The starting design was a 63-residue minibinder of four helices, set against a YecA family protein from Nitrosococcus.

Target sequence: MADIYSKLLEALRNLDSYADLPEIHGSLCGFLCARKNQTAKTWAEEIAPQASNNDKKKLEALFEFTEQQINSPDLDIRLLLPDDEQSLNQRTEALASWSRGLLYGLGIGGLRKETVLDGDTQEFLKDAAKIAKMVHFPSNDSQEDEAAYNEIVEYLRMGLLLLYESLHPADSGPSL

Starting binder: MRELIEEFGEYIQERREIVAERAARLFGNPDREDFLAASDSEDWLRDVYYEAGLEEVYERYFA

Predicted structure:
């Protein structure tokens, strides 16, 4: 079967209201983390209330696919970032956009201020905030710059998994 | 699940300094020490949202 990510990317490129897919995906991930039992429809209405029904359905499909990935036992969630055919500058800017989206989605998704997060999760969110404010600078297409980009991508992916698991502890049930 | 949270947390703790250096390289600001600088705010979540330029989100949903 063709890669669902590639099909979703193709469908989403033509959204009239949104040009920044990394930021959209970041907000989706933050929304998923913020509380249990989020729905695709609620998220799509919150981020794109004026989008056509077709565009909202595309957003809902992305939400449902991402929810499956983050809950997968393979832990194979992928950040929706430009592929390696795009310039390193574009990919680096996308890291900032994705990180800003994450924090936006956490806020609108209903994270409560009273929620207790451990130190590692707090440090991750502080780092994501610093990445979110960064403005791109010219970079070389060196192997070292490519490696640096990939290390930040993996850091963000692992931080997302930490955040999600921290806010979605396993339901132990009422049986003691 | 508990084991996964501990593994993810260890990864974050071990890689944070490396990521600060990589971010300084790719973005050209802030330098490594500014990236790692501790907040002296009593409200760490406010610092997160204000640092990210999302002050209105913080004020609307958390304040």
């Amino acid at each position: 079967m063709a890669d669902i990510y590639s099909k979703l990317l193709e469908a989403l490129r033509n959204l009239d209201s949104y040009a920044d897919l990394p930021e959209i995906h970041g907000s989706l991930c933050g929304f998923l983390c913020a509380r249990k039992n989020q729905t695709a429809k609620t998220w799509a209405e919150e981020i794109a209330p004026q989008a056509s029904n077709n565009d909202k359905k595309k957003l809902e499909a992305l939400f449902e696919f991402t929810e499956q990935q983050i809950n997968s036992p393979d832990l194979d969630i992928r950040l929706l970032l430009p592929d390696d055919e795009q310039s390193l500058n574009q990919r680096t800017e996308a890291l900032a956009s994705w990180s800003r989206g994450l924090l936006y989605g956490l806020g609108i998704g209903g994270l409560r201020k009273e929620t207790v997060l451990d130190g590692d999760t707090q440090e991750f969110l502080k780092d994501a905030a610093k990445i979110a404010k960064m403005v791109h600078f010219p970079s070389n297409d060196s192997q070292e710059d490519e490696a640096a980009y990939n290390e930040i991508v993996e850091y963000l992916r692992m931080g997302l998994l930490l955040l999600y698991e921290s806010l979605h502890p396993a339901d132990s049930g009422p049986s003691l | 699940m508990r084991e996964l949270i501990e593994e993810f947390g260890e990864y974050i703790q071990e890689r944070r300094e490396i990521v600060a250096e990589r971010a300084a390289r790719l973005f050209g600001n802030p330098d490594r020490e500014d990236f790692l600088a501790a907040s002296d705010s009593e409200d760490w979540l406010r610092d997160v949202y204000y640092e990210a330029g999302l002050e209105e989100v913080y004020e609307r949903y958390f304040a």

The binder's first helix lay along target Y155, M158 and L162 and formed salt bridges with E123, D127, D145 and E151. Its short second helix met target K130, while the third and fourth covered the surface around L103, G107 and A129. All structures and binding outcomes here came from computation, and none from experiment. This design was the first baseline, and each candidate was made by substituting binder residues in the baseline of the moment.

The first candidate, L36Y with G53D, ranked far lower. Binder L36 and G53 had only grazed target K130 and R100. The candidate could not be placed reliably on the target, so contacts offered no explanation.

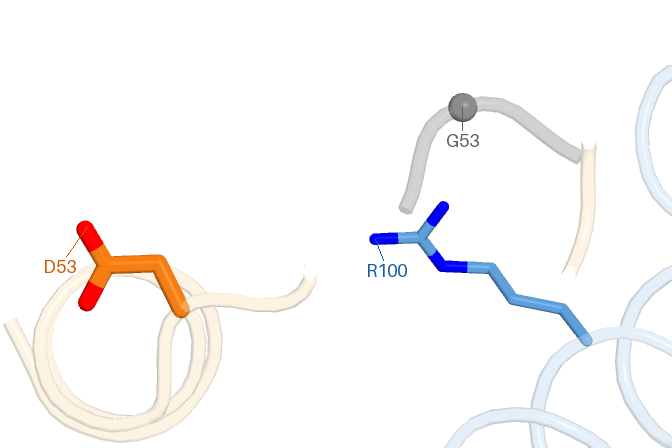
G53D near target R100, with the candidate laid onto the earlier pose, the old side chain gray, the new one orange and target residues blue. Dashes in these pictures mark polar contacts in a single prediction; a bond that most other predictions lack is treated as absent in the text.

Y11M underperformed in silico. The tyrosine had rested against target Y155 and M158, whereas methionine reached only M158. A flexible chain was probably a poorer cover for this surface than a broad ring.

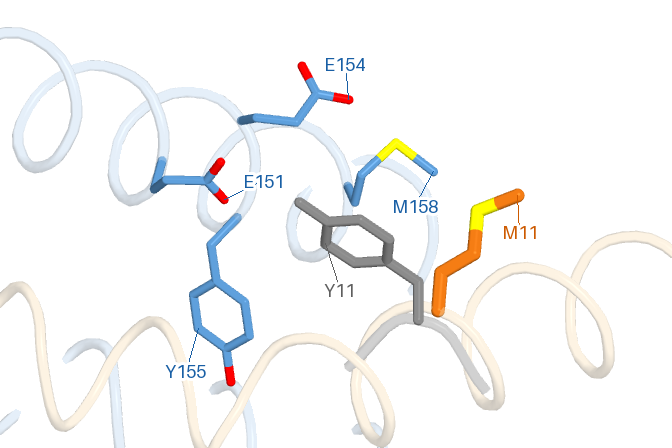
Y11M beside target E151, E154, Y155 and M158.

With G9F and A52I, the modelled interface deteriorated sharply. Phenylalanine pressed on target D120, which glycine had hardly reached. Isoleucine added target L103, A132 and K133 to alanine's contact with A129, but binder V48 lost target L125. The extra bulk may have disturbed a close fit.

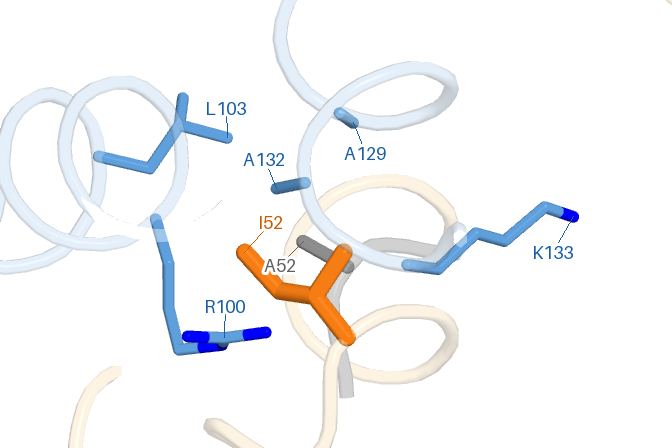
A52I among target L103, A129, A132 and K133.

A23P was expected to reduce affinity. Proline kept alanine's contact with target M134, but binder Y11 and R15 both lost target Y155. Lacking an amide hydrogen, proline may have distorted the first helix.

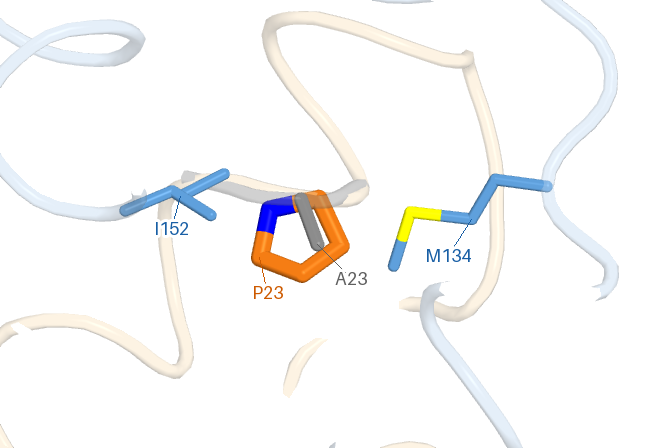
A23P near target M134 and I152.

F8Q, Y11L and L54I together ranked much lower. Binder F8 had spanned target L75, M158, L161, L162 and E165, and polar glutamine retained only M158. L11 scarcely reached the target, and I54 lost target Y104. Nonpolar contact thinned at every substituted site, so none could be blamed alone.

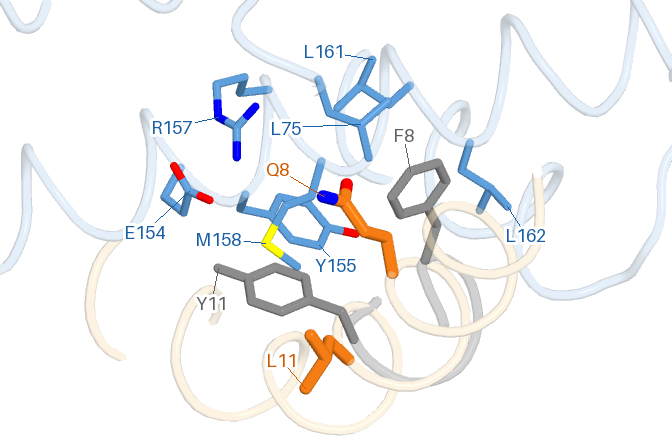
F8Q and Y11L facing target L75, Y155, M158, L161 and L162.

The modelled interface also deteriorated with Y11L and Y49F. Leucine, like methionine before it, kept target M158 but lost Y155. F49 lay against target L103 and G107 without the hydroxyl that had hydrogen-bonded to their backbone. Given the Y11M result, position 11 might have sufficed to explain the decline.

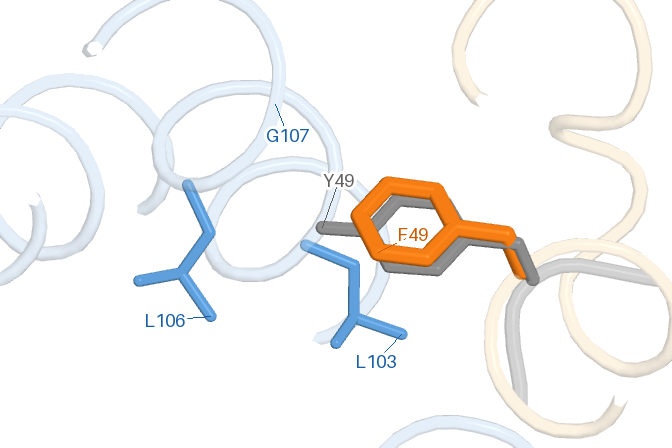
Y49F beside target L103, L106 and G107.

G9F alone ranked lower. In place of glycine's faint contacts, the ring met target L162 and the acidic D118 and D120, which are poor partners for a hydrophobic group. The drop was smaller than for G9F with A52I, suggesting that the isoleucine had carried its own cost.

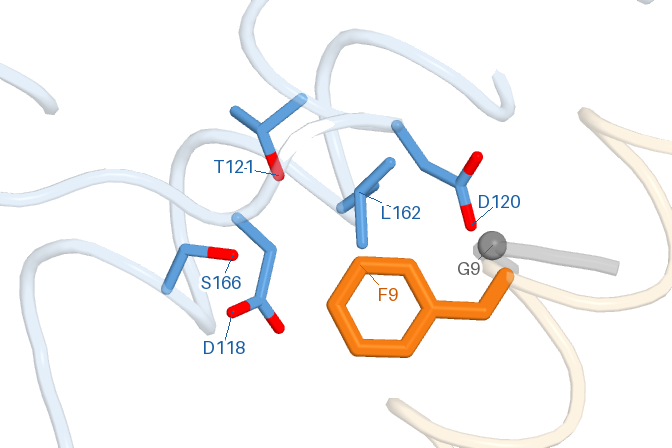
G9F near target D118, D120 and L162.

A23I was expected to enhance affinity and became the baseline. Alanine had touched only target M134, while isoleucine also reached I131 and I152. It apparently filled spare room in a hydrophobic recess, without the backbone strain of proline.

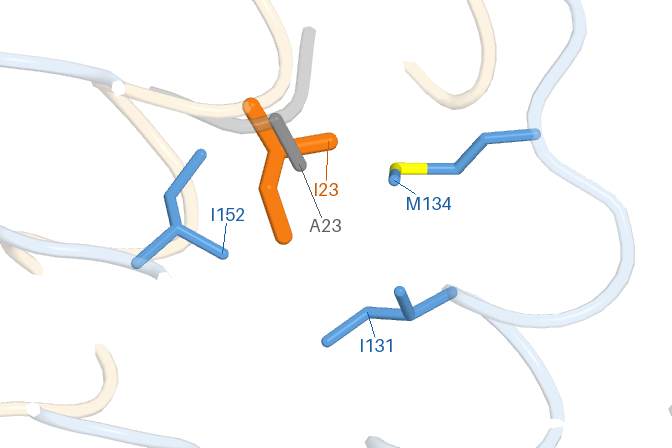
A23I against target I131, M134 and I152.

I12L with R22A outperformed that baseline in silico, and both were carried forward. Binder I12 had been touching target Y155 and G159; leucine added F124, M158 and L162, perhaps because it branches farther from the backbone. A22 kept target A148 and I152 but gave up arginine's salt bridge to E151, which binder R15 took over. Neither substitution was tested separately.

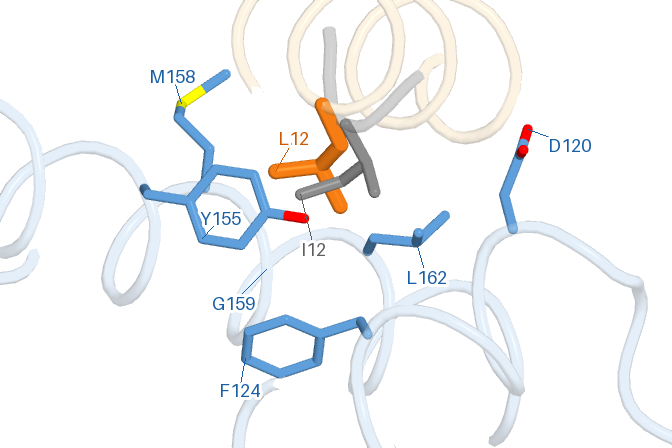
I12L among target F124, Y155, M158, G159 and L162.

F35W, Y61R and F62Y were together predicted to reduce affinity. Tryptophan added target I131 and M134, arginine gained a salt bridge to target E46, and Y62 hydrogen-bonded to the backbone of target L111 while losing G107. Binder R16 and W44 lost packing against target D127 and K126, but the contacts did not clearly account for the decline.

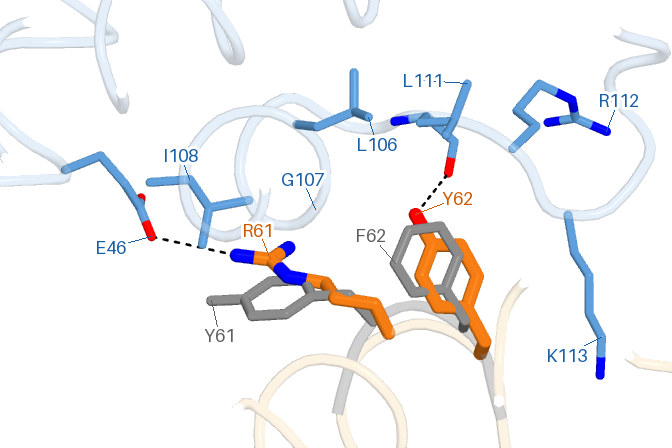
F62Y and Y61R near target E46, G107, I108, L111 and K113.

G28S ranked level with the baseline and was not kept. Glycine had made no stable contact, whereas serine hydrogen-bonded to the backbone of target V135 and touched F137. These bonds may merely have replaced bonds to water.

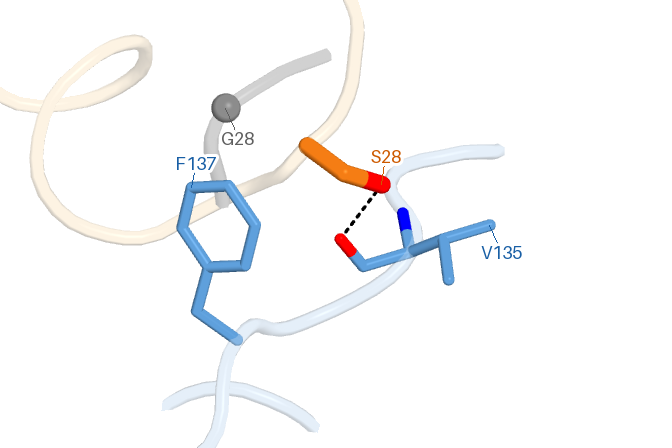
G28S beside target V135 and F137.

M1Q with L4A left expected affinity essentially unchanged. Unlike the unengaged methionine, glutamine hydrogen-bonded to the backbone of target E165 and A170, while alanine lost leucine's glancing contact with E165. The binder's N-terminus seemed to matter little.

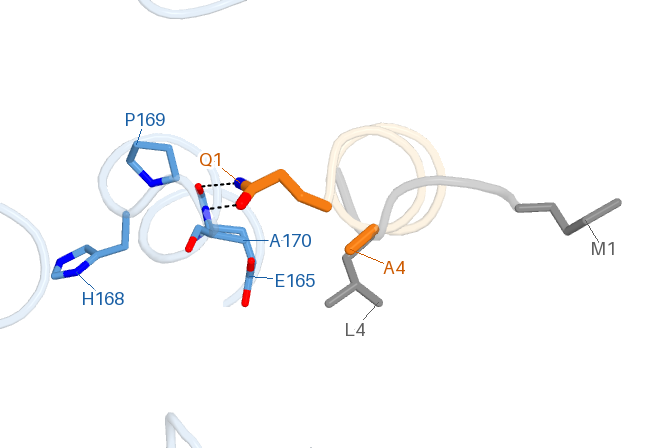
M1Q and L4A near target E165, P169 and A170, with the old binder laid onto the new pose.

L54P underperformed badly in silico. Leucine had nestled against target R100, L103 and Y104, and proline retained only Y104. Lost reach and a constrained loop between the binder's third and fourth helices were both plausible causes.

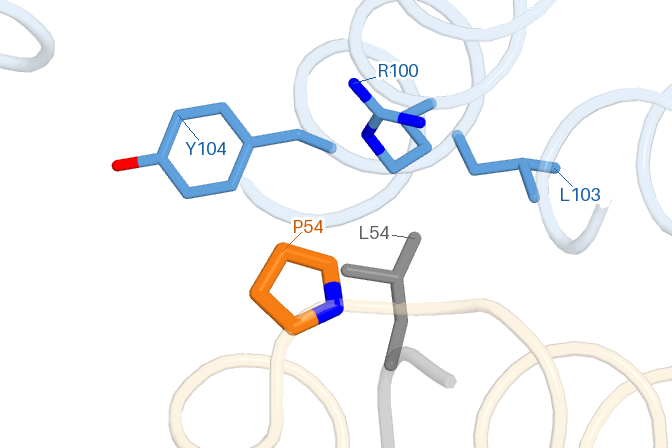
L54P facing target R100, L103 and Y104.

F8L made no appreciable difference to the ranking, and phenylalanine stayed. Leucine let go of target L75 and E165 but held M158, L161 and L162. Covering this hydrophobic center appeared to matter more than having an aromatic ring.

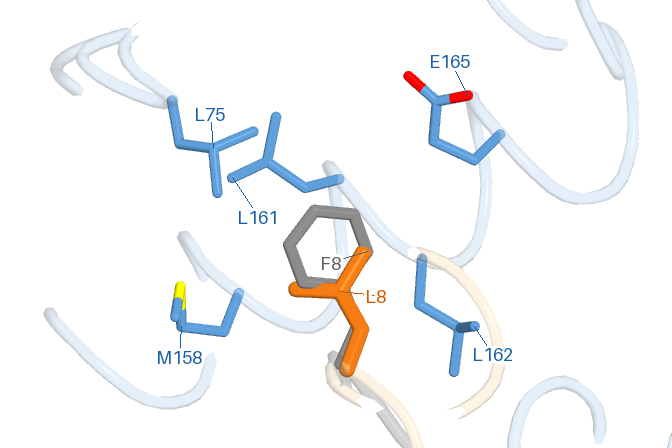
F8L against target L75, M158, L161, L162 and E165.

F8A, S39N and L54M were expected to reduce affinity greatly. M54 preserved leucine's contacts, and N39 formed a backbone hydrogen bond with target K126, which serine had only brushed. Alanine, however, touched just L162 of the target patch under F8. Uncovering that patch was the likeliest cause, although it was not isolated.

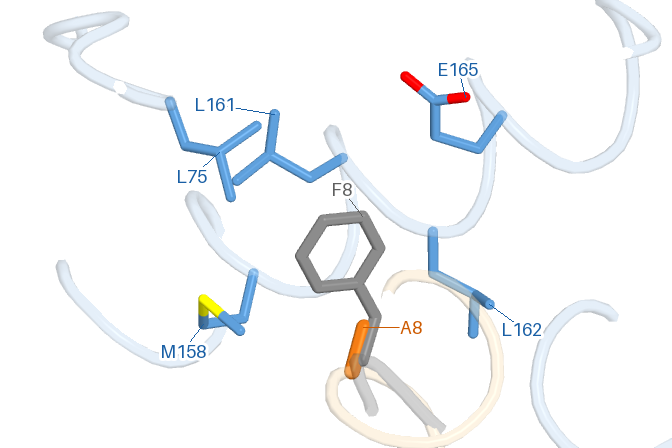
F8A facing target L75, M158, L161, L162 and E165.

With M1F, I23V and Y49L, the modelled interface deteriorated severely. Binder position 1 stayed unengaged, and valine met the same target residues as isoleucine, though with less bulk. L49 kept target L103 but lost the hydrogen bonds to the L103 and G107 backbone. Smaller side chains at 23 and 49 may both have loosened the fit.

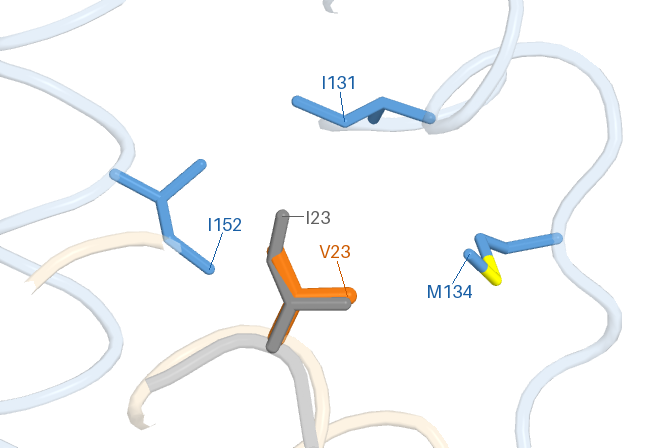
I23V against target I131, M134 and I152.

F27M with Y49F performed much like the baseline in silico and was set aside. Methionine preserved the contacts with target T92, M134, V135 and H136. F49 again lost the hydrogen bonds but covered target L103 and G107, suggesting that the ring counted for more than the hydroxyl.

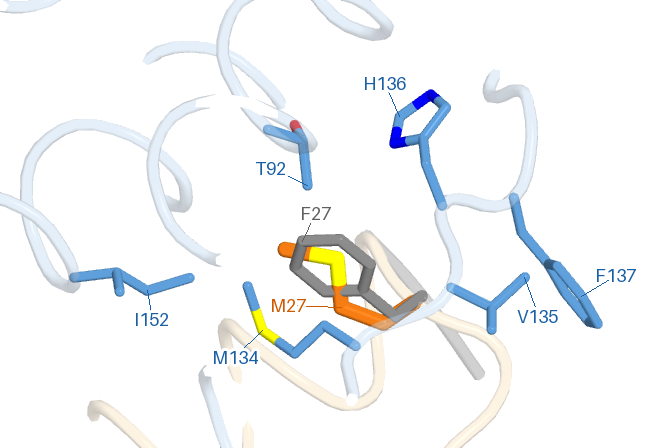
F27M beside target T92, M134, V135 and H136.

Q13R, S39N and F62V improved the modelled interface, and all entered the baseline. Arginine turned a hydrogen bond with target D120 into a salt bridge, suiting that acidic site. N39 settled against target K126 with a backbone hydrogen bond. V62 gave up side-chain packing on target L111 and K113 but made a backbone-to-backbone bond with K113, while binder L45 picked up L111. The gain could be credited only to the group.

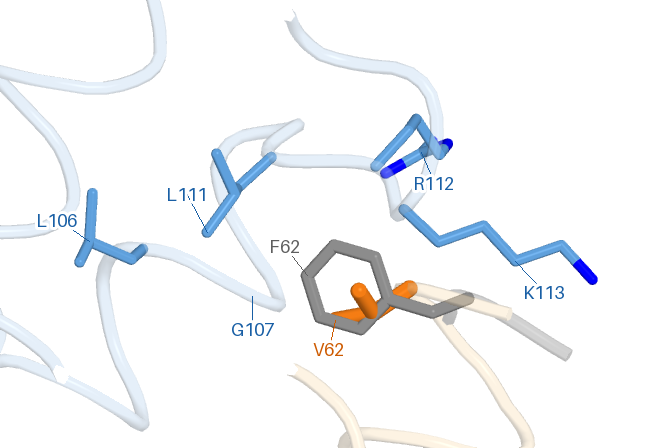
F62V near target G107, L111, R112 and K113.

F27L with E51N ranked about the same and was not adopted. Leucine kept phenylalanine's contacts with target T92, M134 and H136. Asparagine lost glutamate's salt bridge to target K133 and most of its packing, so that ion pair seemed dispensable.

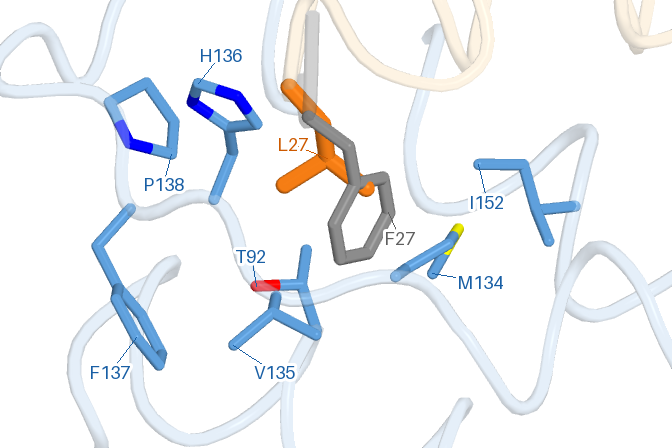
F27L beside target T92, M134 and H136.

The best design therefore carried I12L, Q13R, R22A, A23I, S39N and F62V. It ranked far higher than the start, and its interface was predicted with confidence.

Final binder: MRELIEEFGEYLRERREIVAEAIARLFGNPDREDFLAANDSEDWLRDVYYEAGLEEVYERYVA

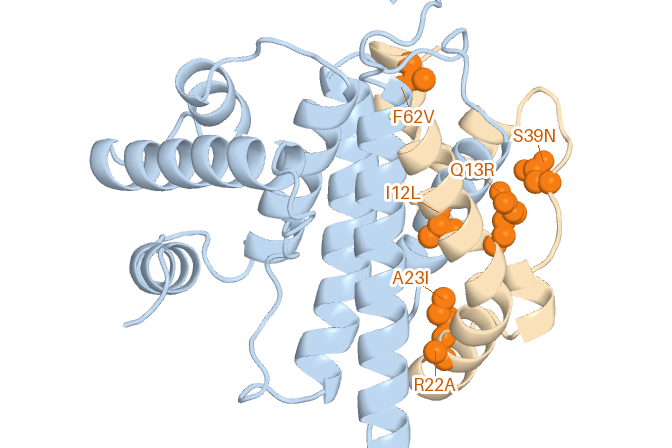
The final complex, with the target pale blue, the binder pale orange and side chains that differ from the start as orange spheres.

Against this target, the predictions favored well-fitted hydrophobic side chains along the binder's first helix: phenylalanine or leucine at 8 over target M158, L161 and L162, tyrosine at 11 beside M158, and isoleucine at 23 between I131, M134 and I152. Leucine at 12, reaching target F124, was favored together with alanine at 22. Binder position 27 appeared to accept phenylalanine, methionine or leucine. Around target L103, the better-ranked designs kept an aromatic ring at binder 49 and leucine at 54, with W44 and V48 lying against target L125 and K126.

At the polar margins, the best model paired binder arginines with target D120, E123, D127, D145 and E151, and made backbone hydrogen bonds with K113, K126 and K130. Extra hydrogen bonds from binder positions 1 and 28 brought no predicted benefit. The predictions disfavored proline at binder 23 or 54, a bulky ring at 9 and, less certainly, a larger residue at 52 or a small or polar one at 8.